# Changing a nanobody against Eimeriidae LSm3

A phenylalanine on one of the target's strands sits at the center of this site, with all three of the nanobody's binding loops (CDRs) gathered around its ring. The target is the probable U6 snRNA-associated Sm-like protein LSm3 from Eimeriidae.

Target sequence: MKTAQVLQEPLDIARLSMEGPVFVKCRGERQLKGTLHAYDVHLNLVLADAEETVTVVDETTNKLSKTVRKMPLIFVRGDAVVLLSPLEA

Starting nanobody: EVQLVESGGGTVQPGGSLRLSCEVSGTDVSDTVSGWDRQAPGKQRELVATIFLGDRTNYADSVKGRFAISRDKDKNTVYLEMNNLKPEDTAVYYCDVIDLRSDPDVLPASWGQGTQVTVSS

A model of the two together, with the target as the first chain:
């Protein structure tokens, strides 16, 4: 069953998303997907089986390009987190 | 460069106890997020325990109440105390460390070579 959640606070989303897939938007056009393994009150996160996507403008062509990097375990600084959302439907 | 050396594995009977050690060099263990994961034959790798900022800890449901993670700043070592061991705990256990002294917003972990834990009668 899919329901719209009215949760607006990032810590509530983190609590409910523990051990599940999450999407994290960071500053600097950086996006992360992974399993939320740990968090704290400052939104420092530990993600497992993470996939990082960084979007940059190629200054030679003025076109957008993406680099994708997979990392087994990462720490994400809380002050870099813009958005945290669950990926599970 | 961070280097990790795991030790303390071995064979024990069900209900037994072991303490795993992970000696850390190249950084101060108090400046890390540290943890343990494990991989049993034919199974996916599983995060078991994490100790991070403010010595906050998190454990997999399968080990809560039986395992305890800690660290010793004087010995620059991360420990995993494992009690009431079960055959299901049989796996290679890996120490992982994220060195927080680096500047980037996203920091990857370093891993050790692993130590075998076998629980059998």
């Amino acid at each position: 069953m899919k329901t719209a959640q009215v949760l607006q606070e990032p810590l509530d989303i983190a609590r409910l998303s523990m051990e599940g897939p999450v999407f994290v938007k960071c500053r600097g056009e950086r996006q992360l997907k992974g399993t939320l393994h740990a968090y704290d009150v400052h939104l420092n996160l530990v993600l497992a089986d993470a996939e990082e996507t960084v979007t940059v403008v190629d200054e030679t062509t003025n076109k957008l390009s993406k680099t994708v990097r997979k990392m087994p375990l990462i720490f994400v600084r809380g002050d870099a987190v813009v958005l945290l959302s669950p990926l599970e439907a | 460069e961070v280097q990790l050396v795991e030790s303390g594995g071995g064979t024990v009977q069900p209900g037994g106890s072991l303490r795993l050690s992970c000696e850390v060099s190249g950084t101060d263990v108090s400046d890390t997020v540290s943890g343990w994961d494990r991989q049993a034959p034919g199974k996916q790798r599983e995060l078991v325990a994490t100790i991070f900022l403010g010595d906050r800890t998190n454990y997999a449901d399968s080990v809560k109440g039986r395992f305890a993670i800690s660290r010793d700043k004087d010995k620059n070592t991360v420990y995993l105390e494992m009690n009431n061991l079960k055959p299901e705990d049989t796996a290679v256990y890996y120490c992982d460390v994220i060195d927080l002294r680096s500047d980037p917003d996203v920091l990857p972990a370093s891993w050790g070579q692993g130590t075998q834990v076998t629980v059998s009668s």

Numbering is sequential along each chain and follows no antibody scheme. At the start, the binder's CDR3 makes backbone hydrogen bonds with target Leu73, Phe75 and Arg77, while CDR2 covers target His37 through Asp40. Each mutant is made from, and compared with, the best design so far, called the template. Structures and outcomes alike are computed, so every verdict comes from a model and none from an experiment.

1. V106I/L107G changes two neighbors in CDR3. Val106 rests on target Leu32 and Ile74, and Leu107 lies against target Phe75 while hydrogen-bonding to it, backbone to backbone. The mutant ranks worse and cannot be placed reliably on the target. Glycine may remove useful packing and loosen the backbone, but the two changes cannot be separated.

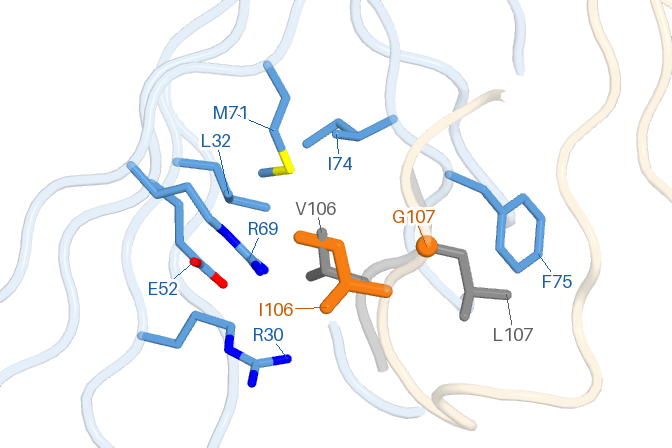
V106I/L107G near target Leu32, Ile74 and Phe75, with old side chains in gray, new ones in orange and target residues in blue. Throughout, dashed lines are the polar contacts of just the one model drawn; the text goes by what most predictions agree on, which may be fewer bonds.

2. F52K puts lysine in place of a CDR2 ring that lies over target Ala38, Tyr39 and Asp40. Predicted affinity falls. No dependable binding geometry emerges, though a flexible, charged chain is plausibly a poor substitute for a flat aromatic surface.

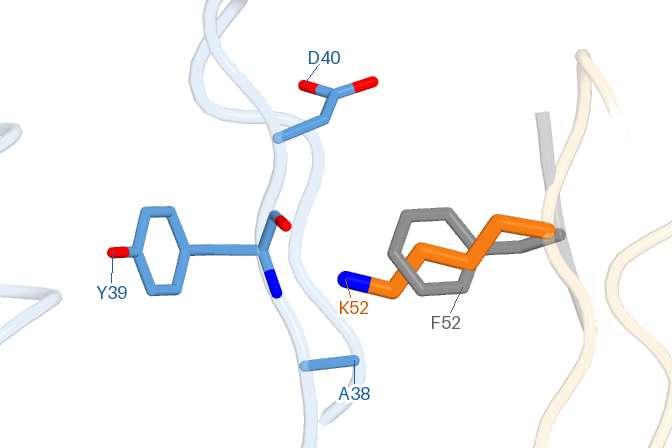
F52K, laid onto the earlier design's pose, beside target Ala38, Tyr39 and Asp40.

3. D103T/D105G removes two CDR3 acids. Asp103 has no lasting contact, whereas Asp105 forms a salt bridge with target Arg27, bonds to the backbone of Arg77 and touches Ala80, close to the like charge of Asp79. This mutant scores below the template. Its placement is uncertain, so the missing salt bridge is only a candidate explanation.

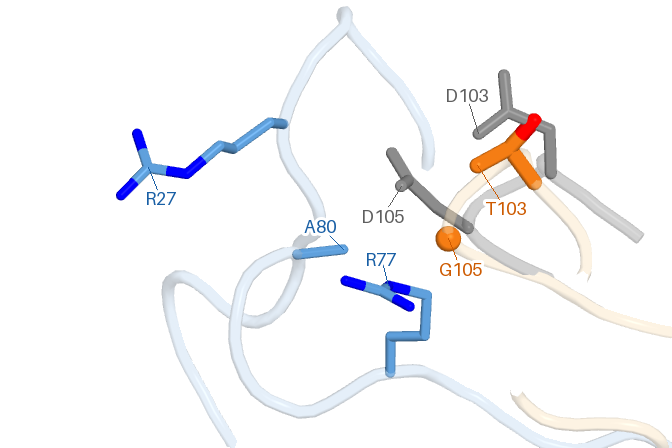
D103T/D105G with target Arg27, Arg77 and Ala80.

4. D105Y changes only the aspartate paired with target Arg27. The result is expected to be a weaker binder. The model again settles on no clear arrangement, but tyrosine cannot form a salt bridge, which suggests that the charge matters.

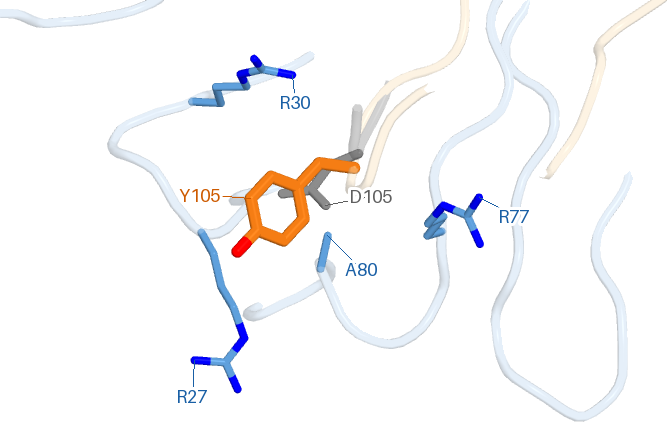
D105Y with target Arg27, Arg30, Arg77 and Ala80.

5. N58D adds a charge in CDR2, where Asn58 only grazes target Met18, Glu19 and His37. It ranks worse. Repulsion from Glu19 is a reasonable guess, with no trustworthy structure to check it against.

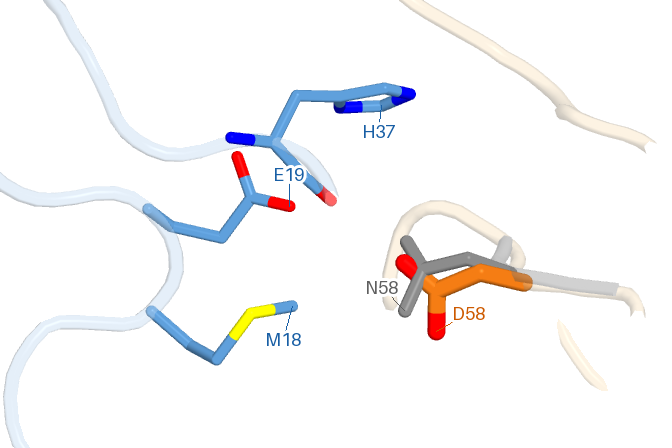
N58D, laid onto the earlier design's pose, near target Met18, Glu19 and His37.

6. N58I swaps the same lightly engaged asparagine for a branched hydrocarbon. Predicted affinity rises sharply, and this mutant becomes the template. Ile58 packs against target His37 and Ala38, while binder Thr50 gains packing with target His37 and binder Ile98 with target Leu73. A nonpolar side chain probably fills an underused patch and helps seat the rest of the interface.

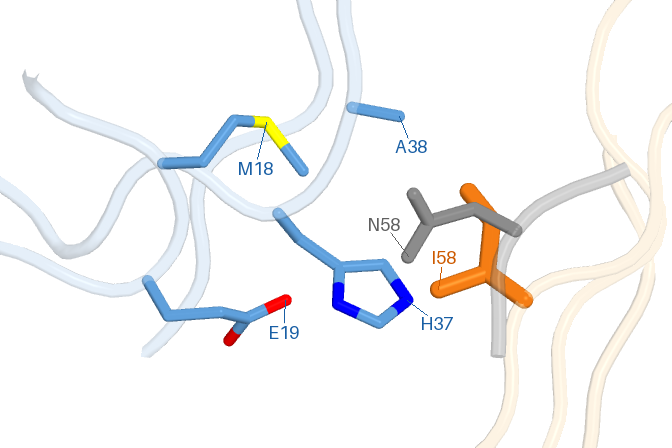
N58I with target Met18, Glu19, His37 and Ala38.

7. T50H/D96W enlarges two residues. Thr50 in CDR2 touches and hydrogen-bonds to target His37, and Asp96 in CDR3 sits against target Leu73. The pair scores above the template, and both changes are kept. His50 and Trp96 meet the same partners, although the hydrogen bond is gone and binder Leu47 and Ile98 lose contact with Leu73. Tryptophan likely suits a leucine neighbor better than an acid does, but neither change can be credited alone.

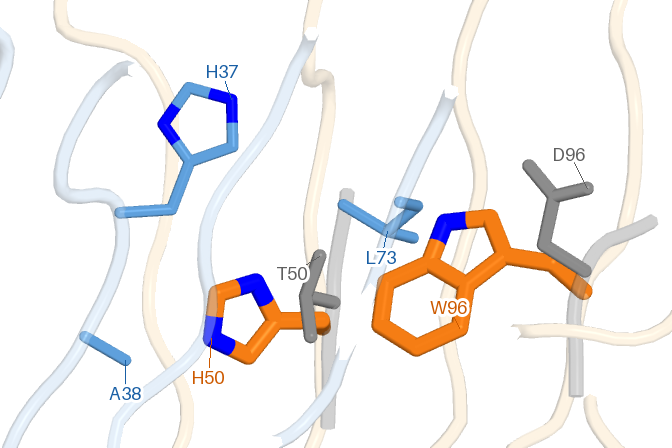
T50H/D96W with target His37, Ala38 and Leu73.

8. D105Y is now made in the updated template, where Asp105 still pairs with target Arg27. The mutant ranks worse. Tyr105 keeps the backbone bond to target Arg77 and the contact with Ala80, but the salt bridge disappears, which is the likely cost. Around target Arg77, binder Asp103 and Leu107 gain contacts and Ser102 loses its hydrogen bond.

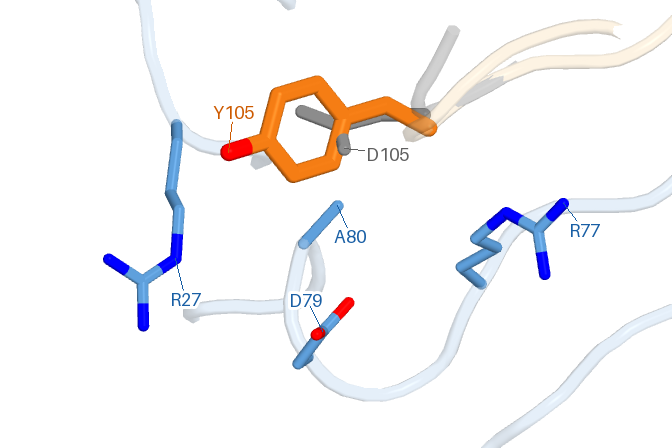
D105Y with target Arg27, Arg77, Asp79 and Ala80.

9. P104A replaces a CDR3 proline whose backbone hydrogen-bonds to target Arg77. This mutant is expected to be a stronger binder and becomes the template. Ala104 makes the same bond, so the contacts do not explain the gain. Removing proline's ring may let the loop relax.

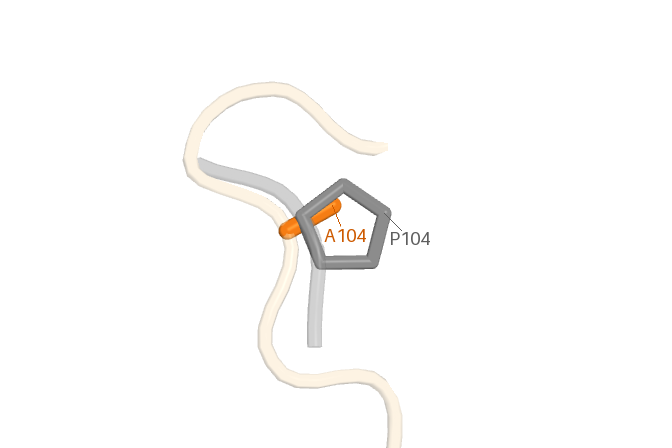
P104A, with no target residue close enough to be drawn.

10. I98L/D105L places two leucines in CDR3. Ile98 lies on target Ile74 and Phe75, and Asp105 holds the salt bridge to target Arg27. Predicted affinity falls steeply. Leu98 keeps the same partners, while Leu105 retains its backbone bond and touches Arg27 without balancing its charge. The lost salt bridge fits the other results at position 105, though I98L may contribute.

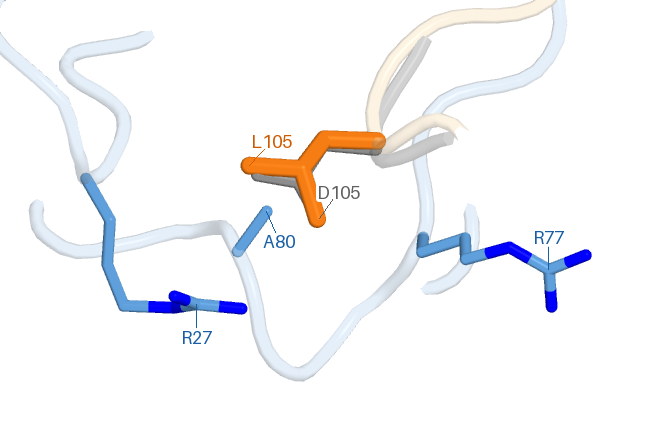
D105L with target Arg27, Arg77 and Ala80.

11. F52K/L53F alters adjacent CDR2 residues. Phe52 now spreads across target Ala38, Tyr39, Asp40, Asn44, Val46 and Phe75, and Leu53 meets Asn44 and Phe75. The mutant scores far below the template. Lys52 offers only a hydrogen bond to the backbone of target Tyr39, and Phe53 keeps only Phe75. Binder His50 shifts from target His37 to Ala38, and binder Arg45 gains bonds to target Asp49 and Pro72. These additions apparently cannot replace the lost packing.

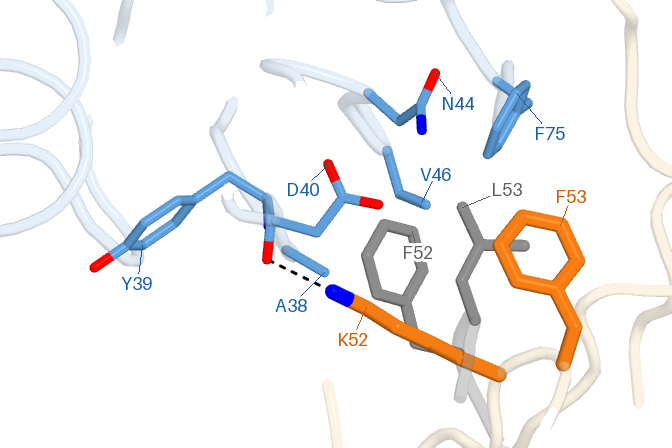
F52K/L53F with target Ala38, Tyr39, Asp40, Asn44, Val46 and Phe75.

12. R56Y/L100I spans two loops. Arg56 in CDR2 hydrogen-bonds to the backbone of target Tyr39, while Leu100 in CDR3 touches target Phe75 and bonds through its own backbone to Arg77. The combination ranks worse. Ile100 preserves those contacts, and Tyr56 finds no stable partner. Either change could be responsible.

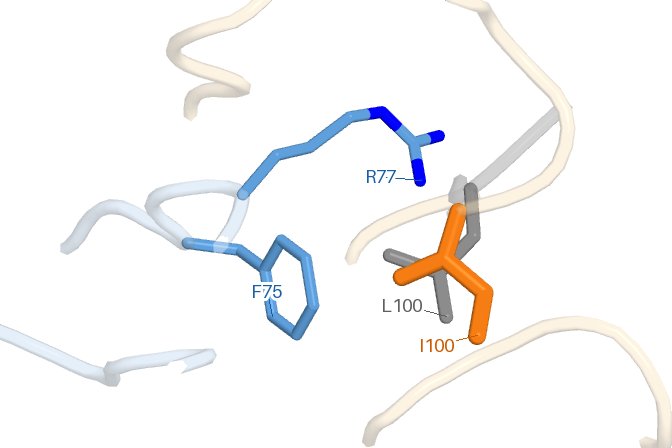
L100I with target Phe75 and Arg77.

13. R56S shortens the side chain that reaches the backbone of target Tyr39. Predicted affinity is essentially unchanged, and the template keeps Arg56. Ser56 makes no persistent contact, so that hydrogen bond appears dispensable. The previous mutant therefore more likely suffers from tyrosine's bulk or isoleucine's branching.

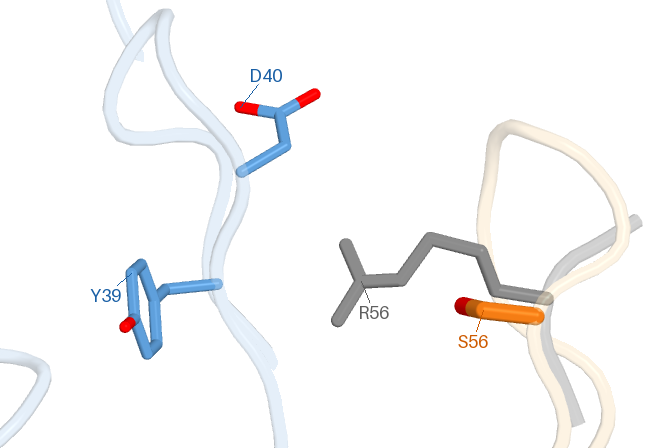
R56S with target Tyr39 and Asp40.

14. F52L/I98L keeps both positions hydrophobic. Phe52 covers the target patch running from Ala38 across to Phe75, and Ile98 contacts target Ile74 and Phe75. The mutant is expected to be a much weaker binder. Leu52 reaches only Ala38, and binder Leu53 loses target Asn44 and Phe75, although Leu98 adds target Val46. Thinner CDR2 packing is a likely cause, but I98L has now appeared in two large losses and cannot be cleared.

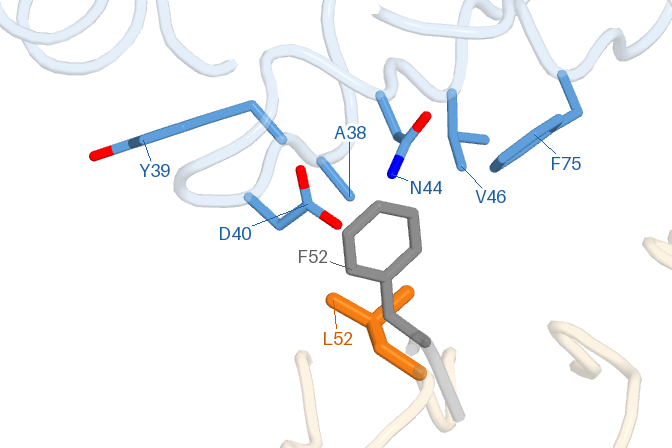
F52L with target Ala38, Tyr39, Asp40, Asn44, Val46 and Phe75.

15. L53D puts an acid where Leu53 leans on target Asn44 and Phe75. It scores below the template. Asp53 has no regular partner, and binder Phe52 also loses those two residues, while binder His50 picks up target Ala38 and Val46. A carboxylate is probably unwelcome beside the Phe75 ring, and positions 52 and 53 seem to support each other.

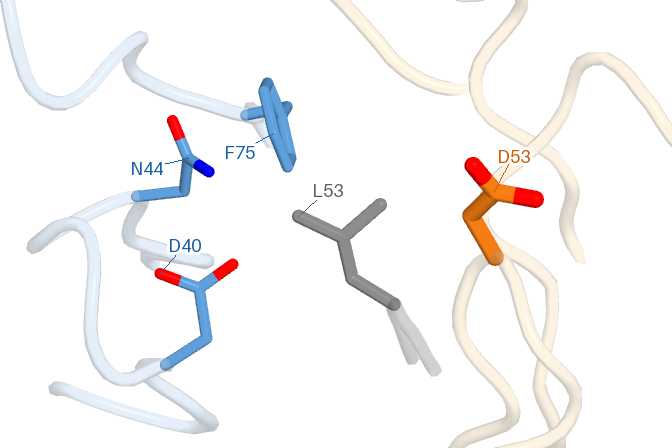
L53D with target Asp40, Asn44 and Phe75.

16. F52I changes only the CDR2 ring that bridges target Ala38, Val46, Phe75 and their neighbors. Predicted affinity falls. Like leucine, Ile52 touches just Ala38, suggesting that this patch needs the breadth of a ring as well as hydrophobicity.

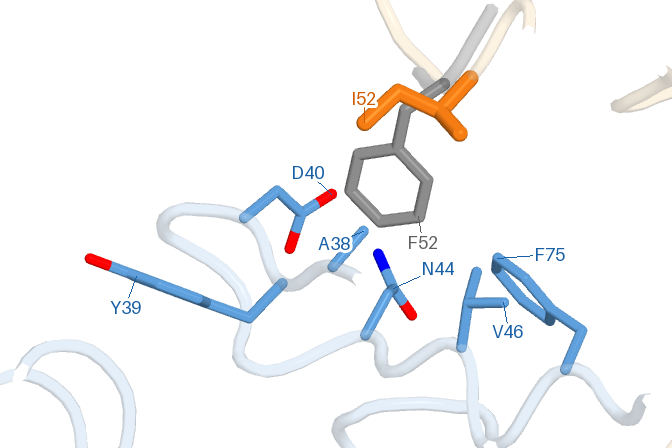
F52I with target Ala38, Tyr39, Asp40, Asn44, Val46 and Phe75.

The best design is mutant 9, which carries T50H/N58I/D96W/P104A. It ranks far better than the starting nanobody, and its interface is predicted with confidence.

Final sequence: EVQLVESGGGTVQPGGSLRLSCEVSGTDVSDTVSGWDRQAPGKQRELVAHIFLGDRTIYADSVKGRFAISRDKDKNTVYLEMNNLKPEDTAVYYCWVIDLRSDADVLPASWGQGTQVTVSS

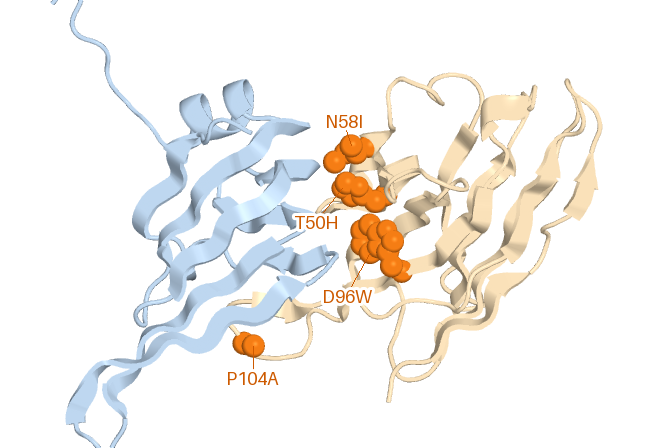
The whole final complex, with the target in pale blue, the binder in pale orange and the side chains that differ from the start as orange spheres.

The predictions favor a binder that surrounds target Phe75 with nonpolar side chains, here Val33, Phe52, Leu53, Ile98, Leu100 and Leu107, and that pairs its CDR3 backbone with target Leu73, Phe75 and Arg77. Binder position 52 does best with an aromatic ring, position 53 with leucine, and position 105 with an acid facing target Arg27. The clearest gain comes from hydrophobic Ile58 beside target Ala38. His50 against target His37 and Trp96 against target Leu73 are favored as a pair, and alanine is preferred to proline at 104. Position 56 tolerates serine.

The changes to avoid, by these predictions, are replacing the ring at 52 with an aliphatic or charged chain, placing aspartate at 53 or 58, and removing the charge at 105. Changes at 98, 100, 106 and 107 also call for caution, although each loses only in combination with another.